Engineer: The target is a DUF7661 domain-containing protein from Betaproteobacteria: MRFDVYGRYRLEILRTAGGWQVYRETAGKRVPAHDLVLPPDLDAADIPAYLDDLLHELSPPGGRIVPL

The starting binder is a nanobody, numbered sequentially rather than by an antibody scheme: QVQLVESGGGLVQAGGSLRLSCAASESISRLNEVGWFRQAPGPEREFVATILRYGSYPYYRNSVKGRFTISRDNAKNTVYLQMNNMKPEDTAVYYCAAIRVTSDSRDLVSIYWGQGTQVTVSS

This is the structural model for those sequences.
Amino acid sequence: MRFDVYGRYRLEILRTAGGWQVYRETAGKRVPAHDLVLPPDLDAADIPAYLDDLLHELSPPGGRIVPL
Amino acid sequence: QVQLVESGGGLVQAGGSLRLSCAASESISRLNEVGWFRQAPGPEREFVATILRYGSYPYYRNSVKGRFTISRDNAKNTVYLQMNNMKPEDTAVYYCAAIRVTSDSRDLVSIYWGQGTQVTVSS
Repeated sequence: MRFDVYGRYRLEILRTAGGWQVYRETAGKRVPAHDLVLPPDLDAADIPAYLDDLLHELSPPGGRIVPL
Repeated sequence: QVQLVESGGGLVQAGGSLRLSCAASESISRLNEVGWFRQAPGPEREFVATILRYGSYPYYRNSVKGRFTISRDNAKNTVYLQMNNMKPEDTAVYYCAAIRVTSDSRDLVSIYWGQGTQVTVSS
């Protein structure tokens, strides 16, 4: 699944055997985001809220984590 | 740069309890996430528990839910992991971790790790 983060950058998040793997997308390339670790048992439906809580300082007024 | 120092590790019998502490070099109230990870011999470092600055409740790995409790003490600038009903599979080096998020530069997210503390659970 893919998300737009406050219009700043995009994340791709994949379910794996060990939990969630997070990638940053830039210029059509994806790079592992080792600085973003999601709880392995986090429900997929809760990922946008988790990211919003974690990355809140990056949000402009009315900013959102948008599914793509 | 955030410095994190763990303490409280040691040897405990199965069913026993330990409390880990993580002292931070800056105010933990400014850290977007503080948490605990662990690494046993062979497997990669695994998530244990975290608290988010803006979240309502801590998050736990399912295998420790109900047995472990993470908490903050902002006055002491310390994060705790209370580990109850411990099992041999909890044996690992436990690491404190923190994520700082700022909006004032292009690289906006930084993760910091402590040195680790050994926890050994004997049967």

Where do they meet?

Analyst: The site combines a helical stretch of the target, Tyr50 to Leu58, with the loop from Ala33 to Leu42 and strand residues including Arg8, Tyr9 and Arg24. The binder's CDR1 and CDR2 mainly face the helical stretch, CDR3 covers its leucines and target Asp35, and framework residues lie against the loop. All structures and binding effects here are computed, and it would take experiments to confirm them.

Engineer: What does Y54R+S110R do?

Analyst: Computed binding goes up, and this mutant becomes the working design. In CDR2, Arg54 keeps the tyrosine's packing against target Asp53 and His56 but loses its hydrogen bond to Glu57, while binder Leu52 gains contact with target Leu54. Position 110 in CDR3 has no lasting contact before or after. A positive charge may suit this acidic helix, though neither replacement can be credited alone.

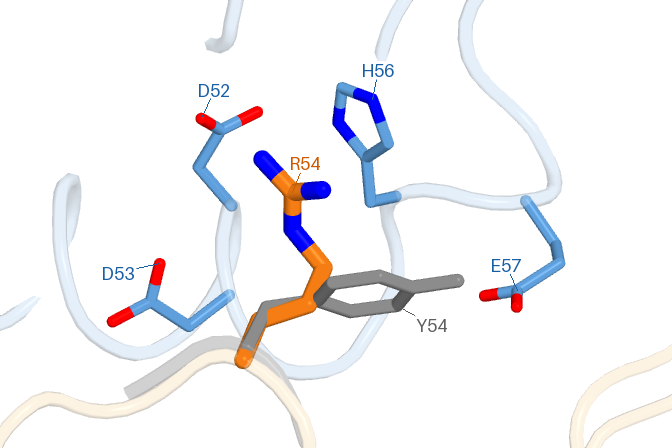
Y54R near target Asp52, Asp53, His56 and Glu57, with the old side chain gray, the new one orange and target residues blue. Each close-up shows one of several predicted models, with close polar atoms joined by dashes; a bond that most other predictions lack is treated as absent in the text.

Engineer: How does L52W+I111H compare with that?

Analyst: It is expected to reduce affinity sharply, so it is dropped. Binder Leu52 lies against target Tyr50, Asp53 and Leu54, and CDR3's Ile111 against target Asp35. The mutant cannot be placed reliably. Tryptophan may be too bulky against the helix, or polar histidine may be a poor substitute for isoleucine.

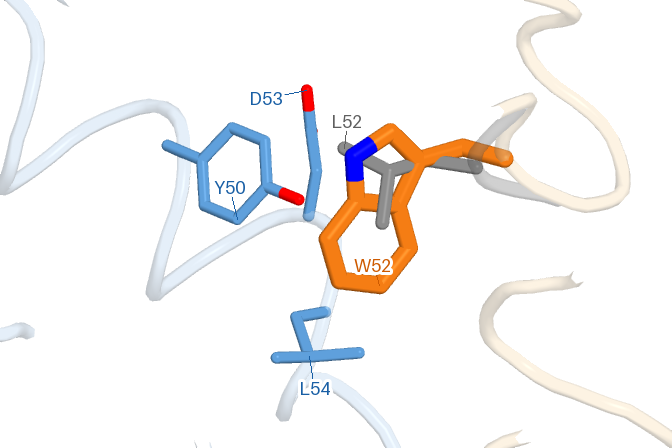
L52W laid onto the earlier design's pose, with target Tyr50, Asp53 and Leu54.

Engineer: And G55R+S103W?

Analyst: Computed binding is essentially unchanged, and neither replacement is kept. In CDR2, Arg55 forms a salt bridge with target Asp53, which glycine only grazes. In CDR3, Ser103 rests on target Leu58, whereas tryptophan merely brushes Arg8, Glu57 and Leu58. A gain and a loss may be cancelling.

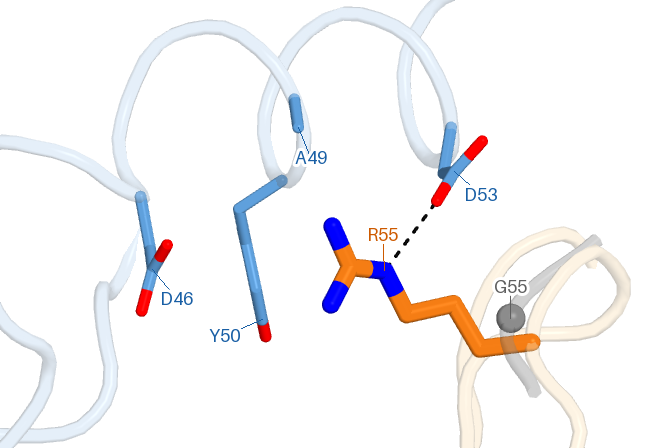
G55R with target Asp46, Ala49, Tyr50 and Asp53.

Engineer: What happens with N32Y+D107Q?

Analyst: Computed binding goes down steeply, and the working design stands. Asn32 in CDR1 hydrogen-bonds to target Glu57 and the backbone of Leu54. Asp107 in CDR3 forms a salt bridge with target Arg8 and touches Leu58. No dependable structure emerges for the mutant, but a large ring is unlikely to reproduce asparagine's bonds, and glutamine lacks the charge for that bridge.

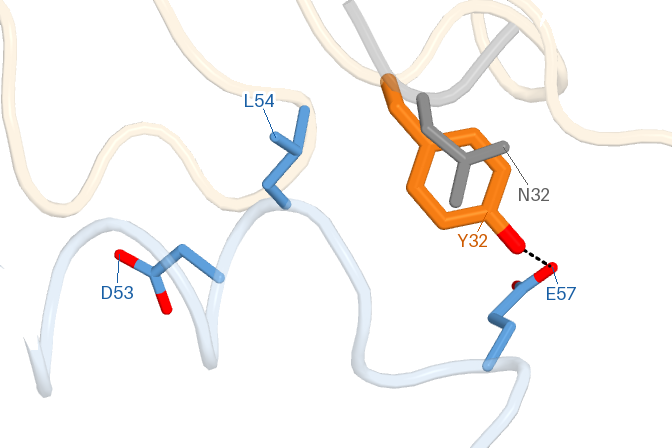
N32Y beside target Asp53, Leu54 and Glu57.

Engineer: What about S103R+L108D+I111L, all in CDR3?

Analyst: This set is expected to enhance affinity and is carried forward. Binder Leu108 has no stable contact in the working design, while aspartate pairs with target Arg8 and touches Leu58. Binder Arg103 keeps serine's contact with target Leu58 and adds hydrogen bonds to the backbone of Glu57 and Ser59. Binder Leu111 meets target Asp35 as isoleucine does. The new polar contacts plausibly outweigh the cost of bringing Arg103 near the target's similarly charged Arg8.

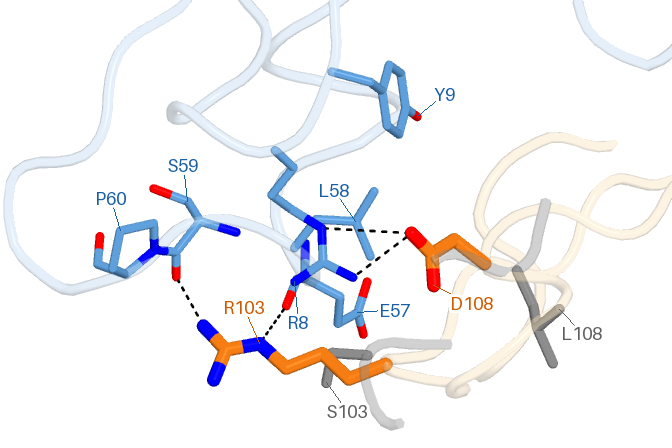
S103R+L108D with target Arg8, Tyr9 and Glu57 through Pro60.

Engineer: From there, what does N32L+L111S give?

Analyst: A large drop in computed binding, so both are discarded. Leucine cannot make the side-chain hydrogen bond from binder Asn32 to target Glu57, and serine offers less surface than binder Leu111 to target Asp35. Either loss could matter, though the mutant's placement is too uncertain to tell.

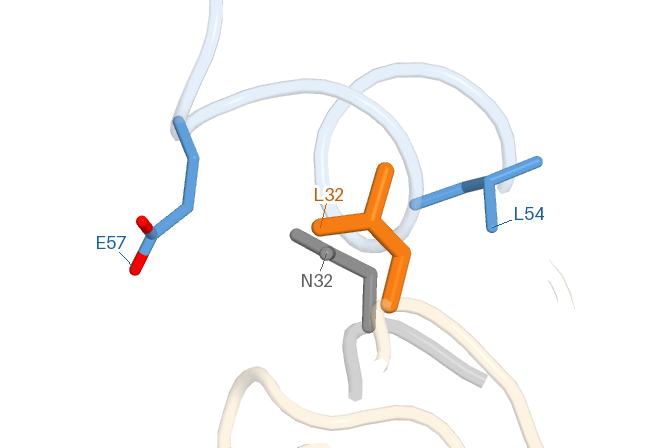
N32L near target Leu54 and Glu57.

Engineer: How does R53T+D108P fare?

Analyst: Computed binding goes down, and the mutant is set aside. Threonine loses the salt bridge from CDR2's Arg53 to target Glu57. Proline loses the one from binder Asp108 to target Arg8 and only skims Leu58, which also loses its packing with binder Arg103. Removing complementary charges is a likely cause.

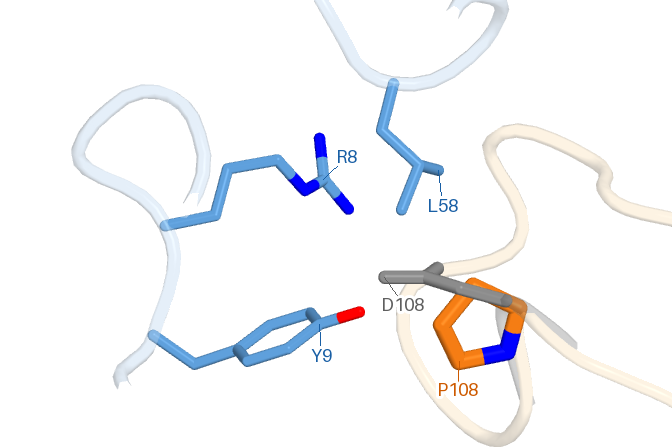
D108P with target Arg8, Tyr9 and Leu58.

Engineer: What is the prediction for G55S+I99G?

Analyst: Computed binding goes up, and both join the working design. Binder Ser55 lightly touches target Asp53, where glycine has no steady contact. Gly99 gives up isoleucine's packing on target Leu54, and other CDR3 contacts rearrange: Val109 reaches that leucine, Leu111 gains a backbone hydrogen bond to target Asp35, and Asp108 leaves target Arg8 and Leu58 to pair with Arg24. Binder Glu33 loses its hydrogen bond to target Tyr50. Glycine may let CDR3 settle more favorably, but its effect is not isolated.

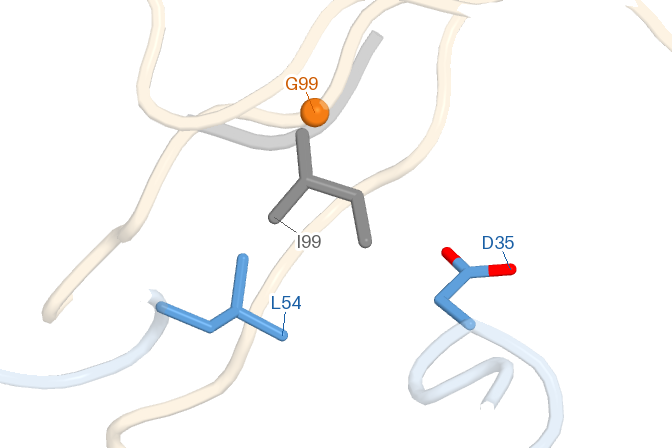
I99G beside target Asp35 and Leu54.

Engineer: And E33D+L52I?

Analyst: That pair is expected to reduce affinity and is not kept. In CDR1, Asp33 touches target Leu54 as glutamate does, but binder Ile52 and Val109 both lose contact with that leucine. Binder Arg54 gains salt bridges to target Asp52 and Asp53, and binder Ser55 a hydrogen bond to the latter. These gains apparently do not make up for poorer hydrophobic packing.

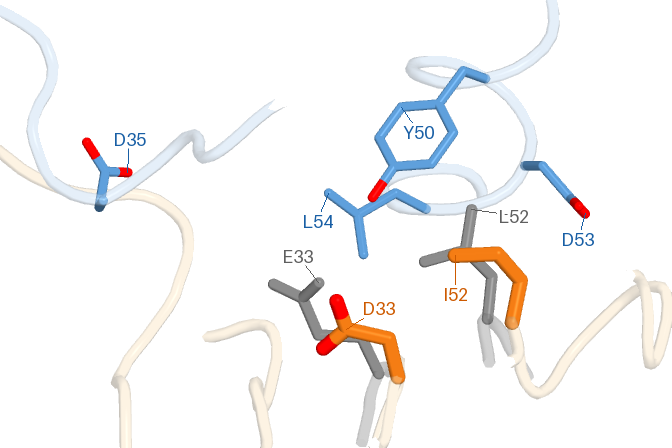
E33D+L52I with target Asp35, Tyr50, Asp53 and Leu54.

Engineer: Where does Y59V+L111I lead?

Analyst: To lower computed binding, so the working design holds. Tyr59 in CDR2 spans target Pro39, Leu42 and Tyr50, and the smaller valine misses Leu42. Binder Ile111 still touches target Asp35 but lacks the backbone hydrogen bond, and binder Asp107 moves close to that same negative residue. The lost packing and bond could both contribute.

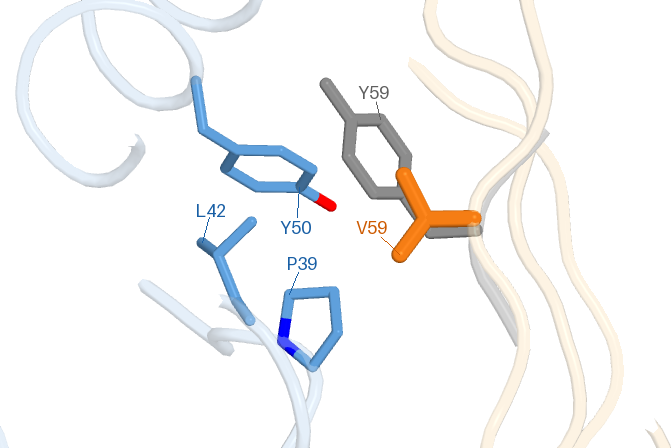
Y59V against target Pro39, Leu42 and Tyr50.

Engineer: What comes of V101F+L111N?

Analyst: It is expected to reduce affinity greatly and is left behind. Val101 in CDR3 sits against target Leu55 and Leu58, where phenylalanine may not fit. Asparagine replaces the nonpolar surface that binder Leu111 presents to target Asp35. With no trustworthy pose for the mutant, these explanations stay tentative.

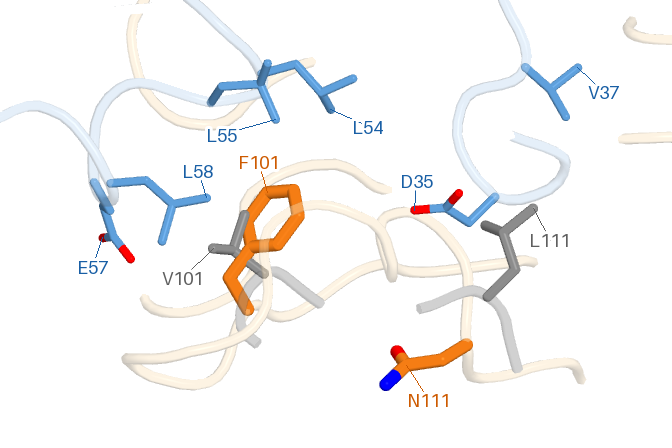
V101F+L111N with target Asp35, Val37, Leu54, Leu55, Glu57 and Leu58.

Engineer: How about Y57K+V101A?

Analyst: Computed binding goes up, making this the working design. Binder Ala101 still reaches target Leu55 and Leu58, while position 57 in CDR2 has no lasting contact as either residue. Binder Ser55 now hydrogen-bonds to target Asp53, and binder Asn32 to the backbone of target Leu54. In exchange, binder Leu52 leaves target Leu54, binder Arg54 leaves target Asp53, and binder Leu111 loses its backbone bond. Alanine may allow a better fit, or lysine may complement the acidic surface from a distance.

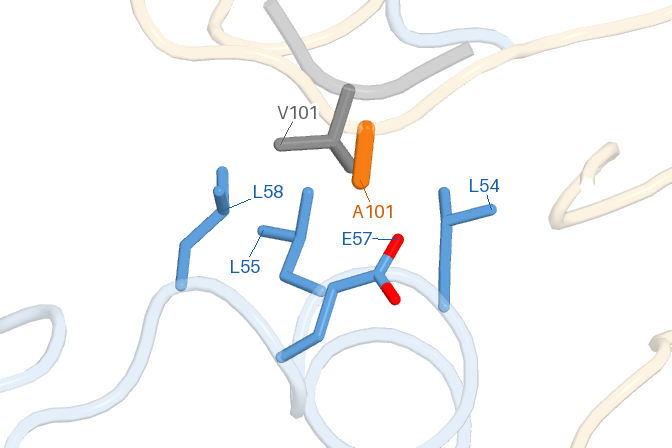
V101A near target Leu54, Leu55, Glu57 and Leu58.

Engineer: What does S55I+Y59F do?

Analyst: Computed binding goes down a long way, and neither is retained. Binder Ile55 keeps the backbone hydrogen bond to target Asp53 and packs against it and Ala49, but loses serine's side-chain bond. Binder Phe59 keeps the tyrosine's packing partners, while binder Val109 loses target Asp35. Each replacement removes a hydroxyl, which may matter, but new hydrogen bonds form elsewhere and the contacts do not fully explain so large a drop.

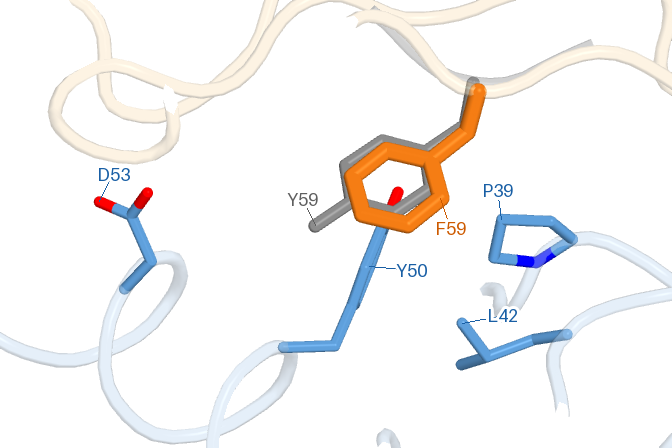
Y59F with target Pro39, Leu42, Tyr50 and Asp53.

Engineer: And L52Y+R54Y?

Analyst: This mutant is expected to reduce affinity severely and is dropped. Binder Leu52 rests on target Tyr50 and Asp53, and binder Arg54 on target His56, but the tyrosines have no reliable placement. As with tryptophan, a ring at binder position 52 may crowd the helix. Restoring Tyr54 also removes a positive charge near the target's acidic residues.

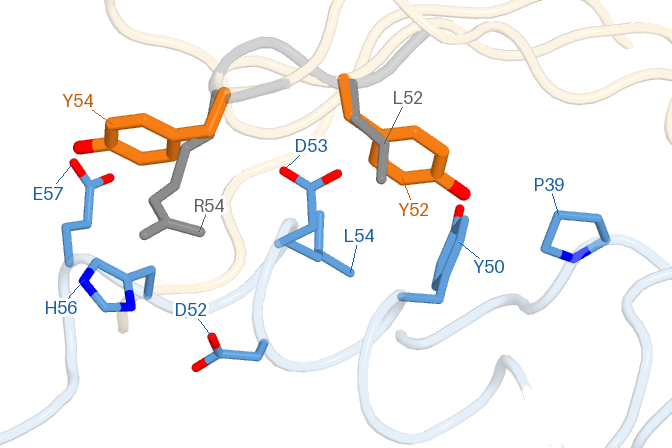
L52Y+R54Y laid onto the earlier design's pose, with target residues including Tyr50, Asp53, Leu54 and His56.

Engineer: What follows from T50S+A101G+D107E?

Analyst: Computed binding falls sharply, so the working design stays. The binder shifts, and its Gly101 abandons target Leu55 and Leu58, only grazing Asp35. Binder Asp107 hydrogen-bonds to the backbone of target His34 and Asp35, whereas the longer glutamate finds no stable partner. Position 50 in CDR2 makes only glancing contact either way. CDR3 also loses hydrogen bonds to target Tyr9 and Arg24, suggesting that its contacts depend on one another.

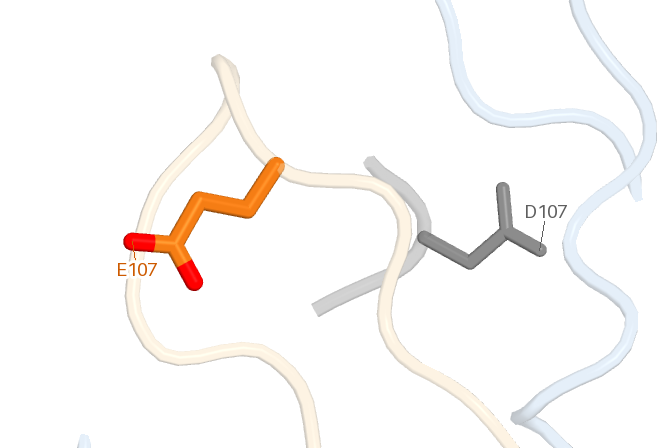
D107E with the old binder laid onto the new pose and no target residue close enough to draw.

Engineer: How does E33M+R54K come out?

Analyst: It is expected to reduce affinity and is not adopted. In the working design, binder Glu33 again hydrogen-bonds to target Tyr50 and packs against Leu54, while methionine only brushes the leucine. Binder Lys54 keeps contact with target His56 and adds a salt bridge to Asp52 and a backbone bond to Asp53. However, binder Ala101 loses target Leu55, and binder Asp107 loses target Ala33 and His34. The losses seem to outweigh the gains.

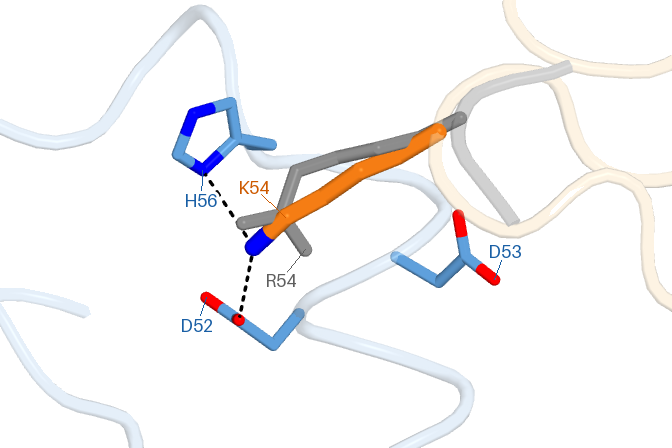
R54K beside target Asp52, Asp53 and His56.

Engineer: What about E33P+Y59K?

Analyst: Computed binding goes down, leaving the working design in place. Binder Pro33 touches target Leu54 but cannot make glutamate's hydrogen bond to Tyr50. Binder Lys59, like valine, reaches target Pro39 and Tyr50 but misses Leu42. Binder Ser55 also loses its bonds to target Asp53, and binder Ala101 its contact with target Leu55. New polar contacts along the helix apparently fail to compensate.

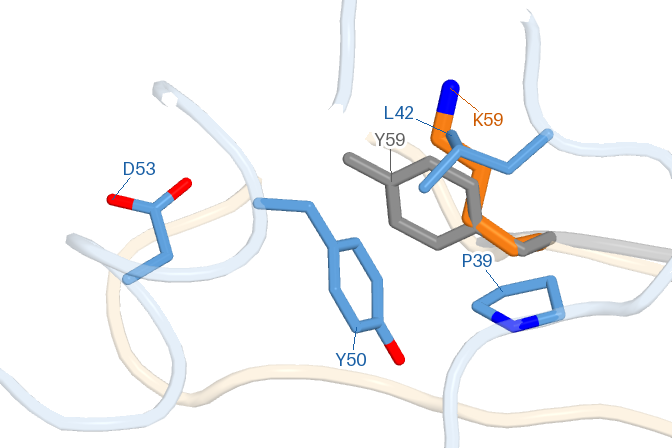
Y59K with target Pro39, Leu42, Tyr50 and Asp53.

Engineer: Which design is best overall?

Analyst: The one carrying Y54R+G55S+Y57K+I99G+V101A+S103R+L108D+S110R+I111L. Its computed binding is far above that of the start, and its interface is predicted with confidence. Its sequence is: QVQLVESGGGLVQAGGSLRLSCAASESISRLNEVGWFRQAPGPEREFVATILRRSSKPYYRNSVKGRFTISRDNAKNTVYLQMNNMKPEDTAVYYCAAGRATRDSRDDVRLYWGQGTQVTVSS

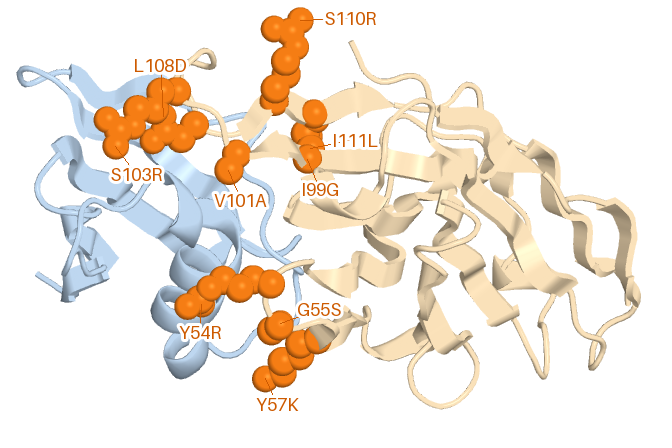
The final complex, with the target pale blue, the binder pale orange and side chains that differ from the start as orange spheres.

Engineer: So what does this target want from a binder?

Analyst: The predictions favor compact nonpolar side chains against the helical stretch, with binder Leu52 on target Tyr50 and Asp53, and binder Ala101 on target Leu55 and Leu58. Polar partners surround them: binder Asn32, Glu33 and Ser55 hydrogen-bond to the target's Leu54 backbone, Tyr50 and Asp53, respectively. Binder Arg53 pairs with target Glu57, and binder Arg54 rests on target His56.

Along the target's loop, they favor binder Tyr59 reaching target Leu42, binder Asp107 bonding to the backbone, and binder Val109 and Leu111 against target Asp35. Framework Phe37, Phe47 and Asn62 also cover this loop, though no mutant probes them. In CDR3, Gly99 accompanies an arrangement in which Asp108 pairs with target Arg24 and Arg103 lies against target Leu58.

The predictions disfavor mutants with aromatic rings at binder positions 52 or 101, polar residues at 111, or replacements of Asn32, Glu33, Arg53, Tyr59 or Asp107. Because the replacements come in groups, each preference is an inference. Overall, they favor keeping the existing packing and hydrogen bonds over trading them for an extra salt bridge.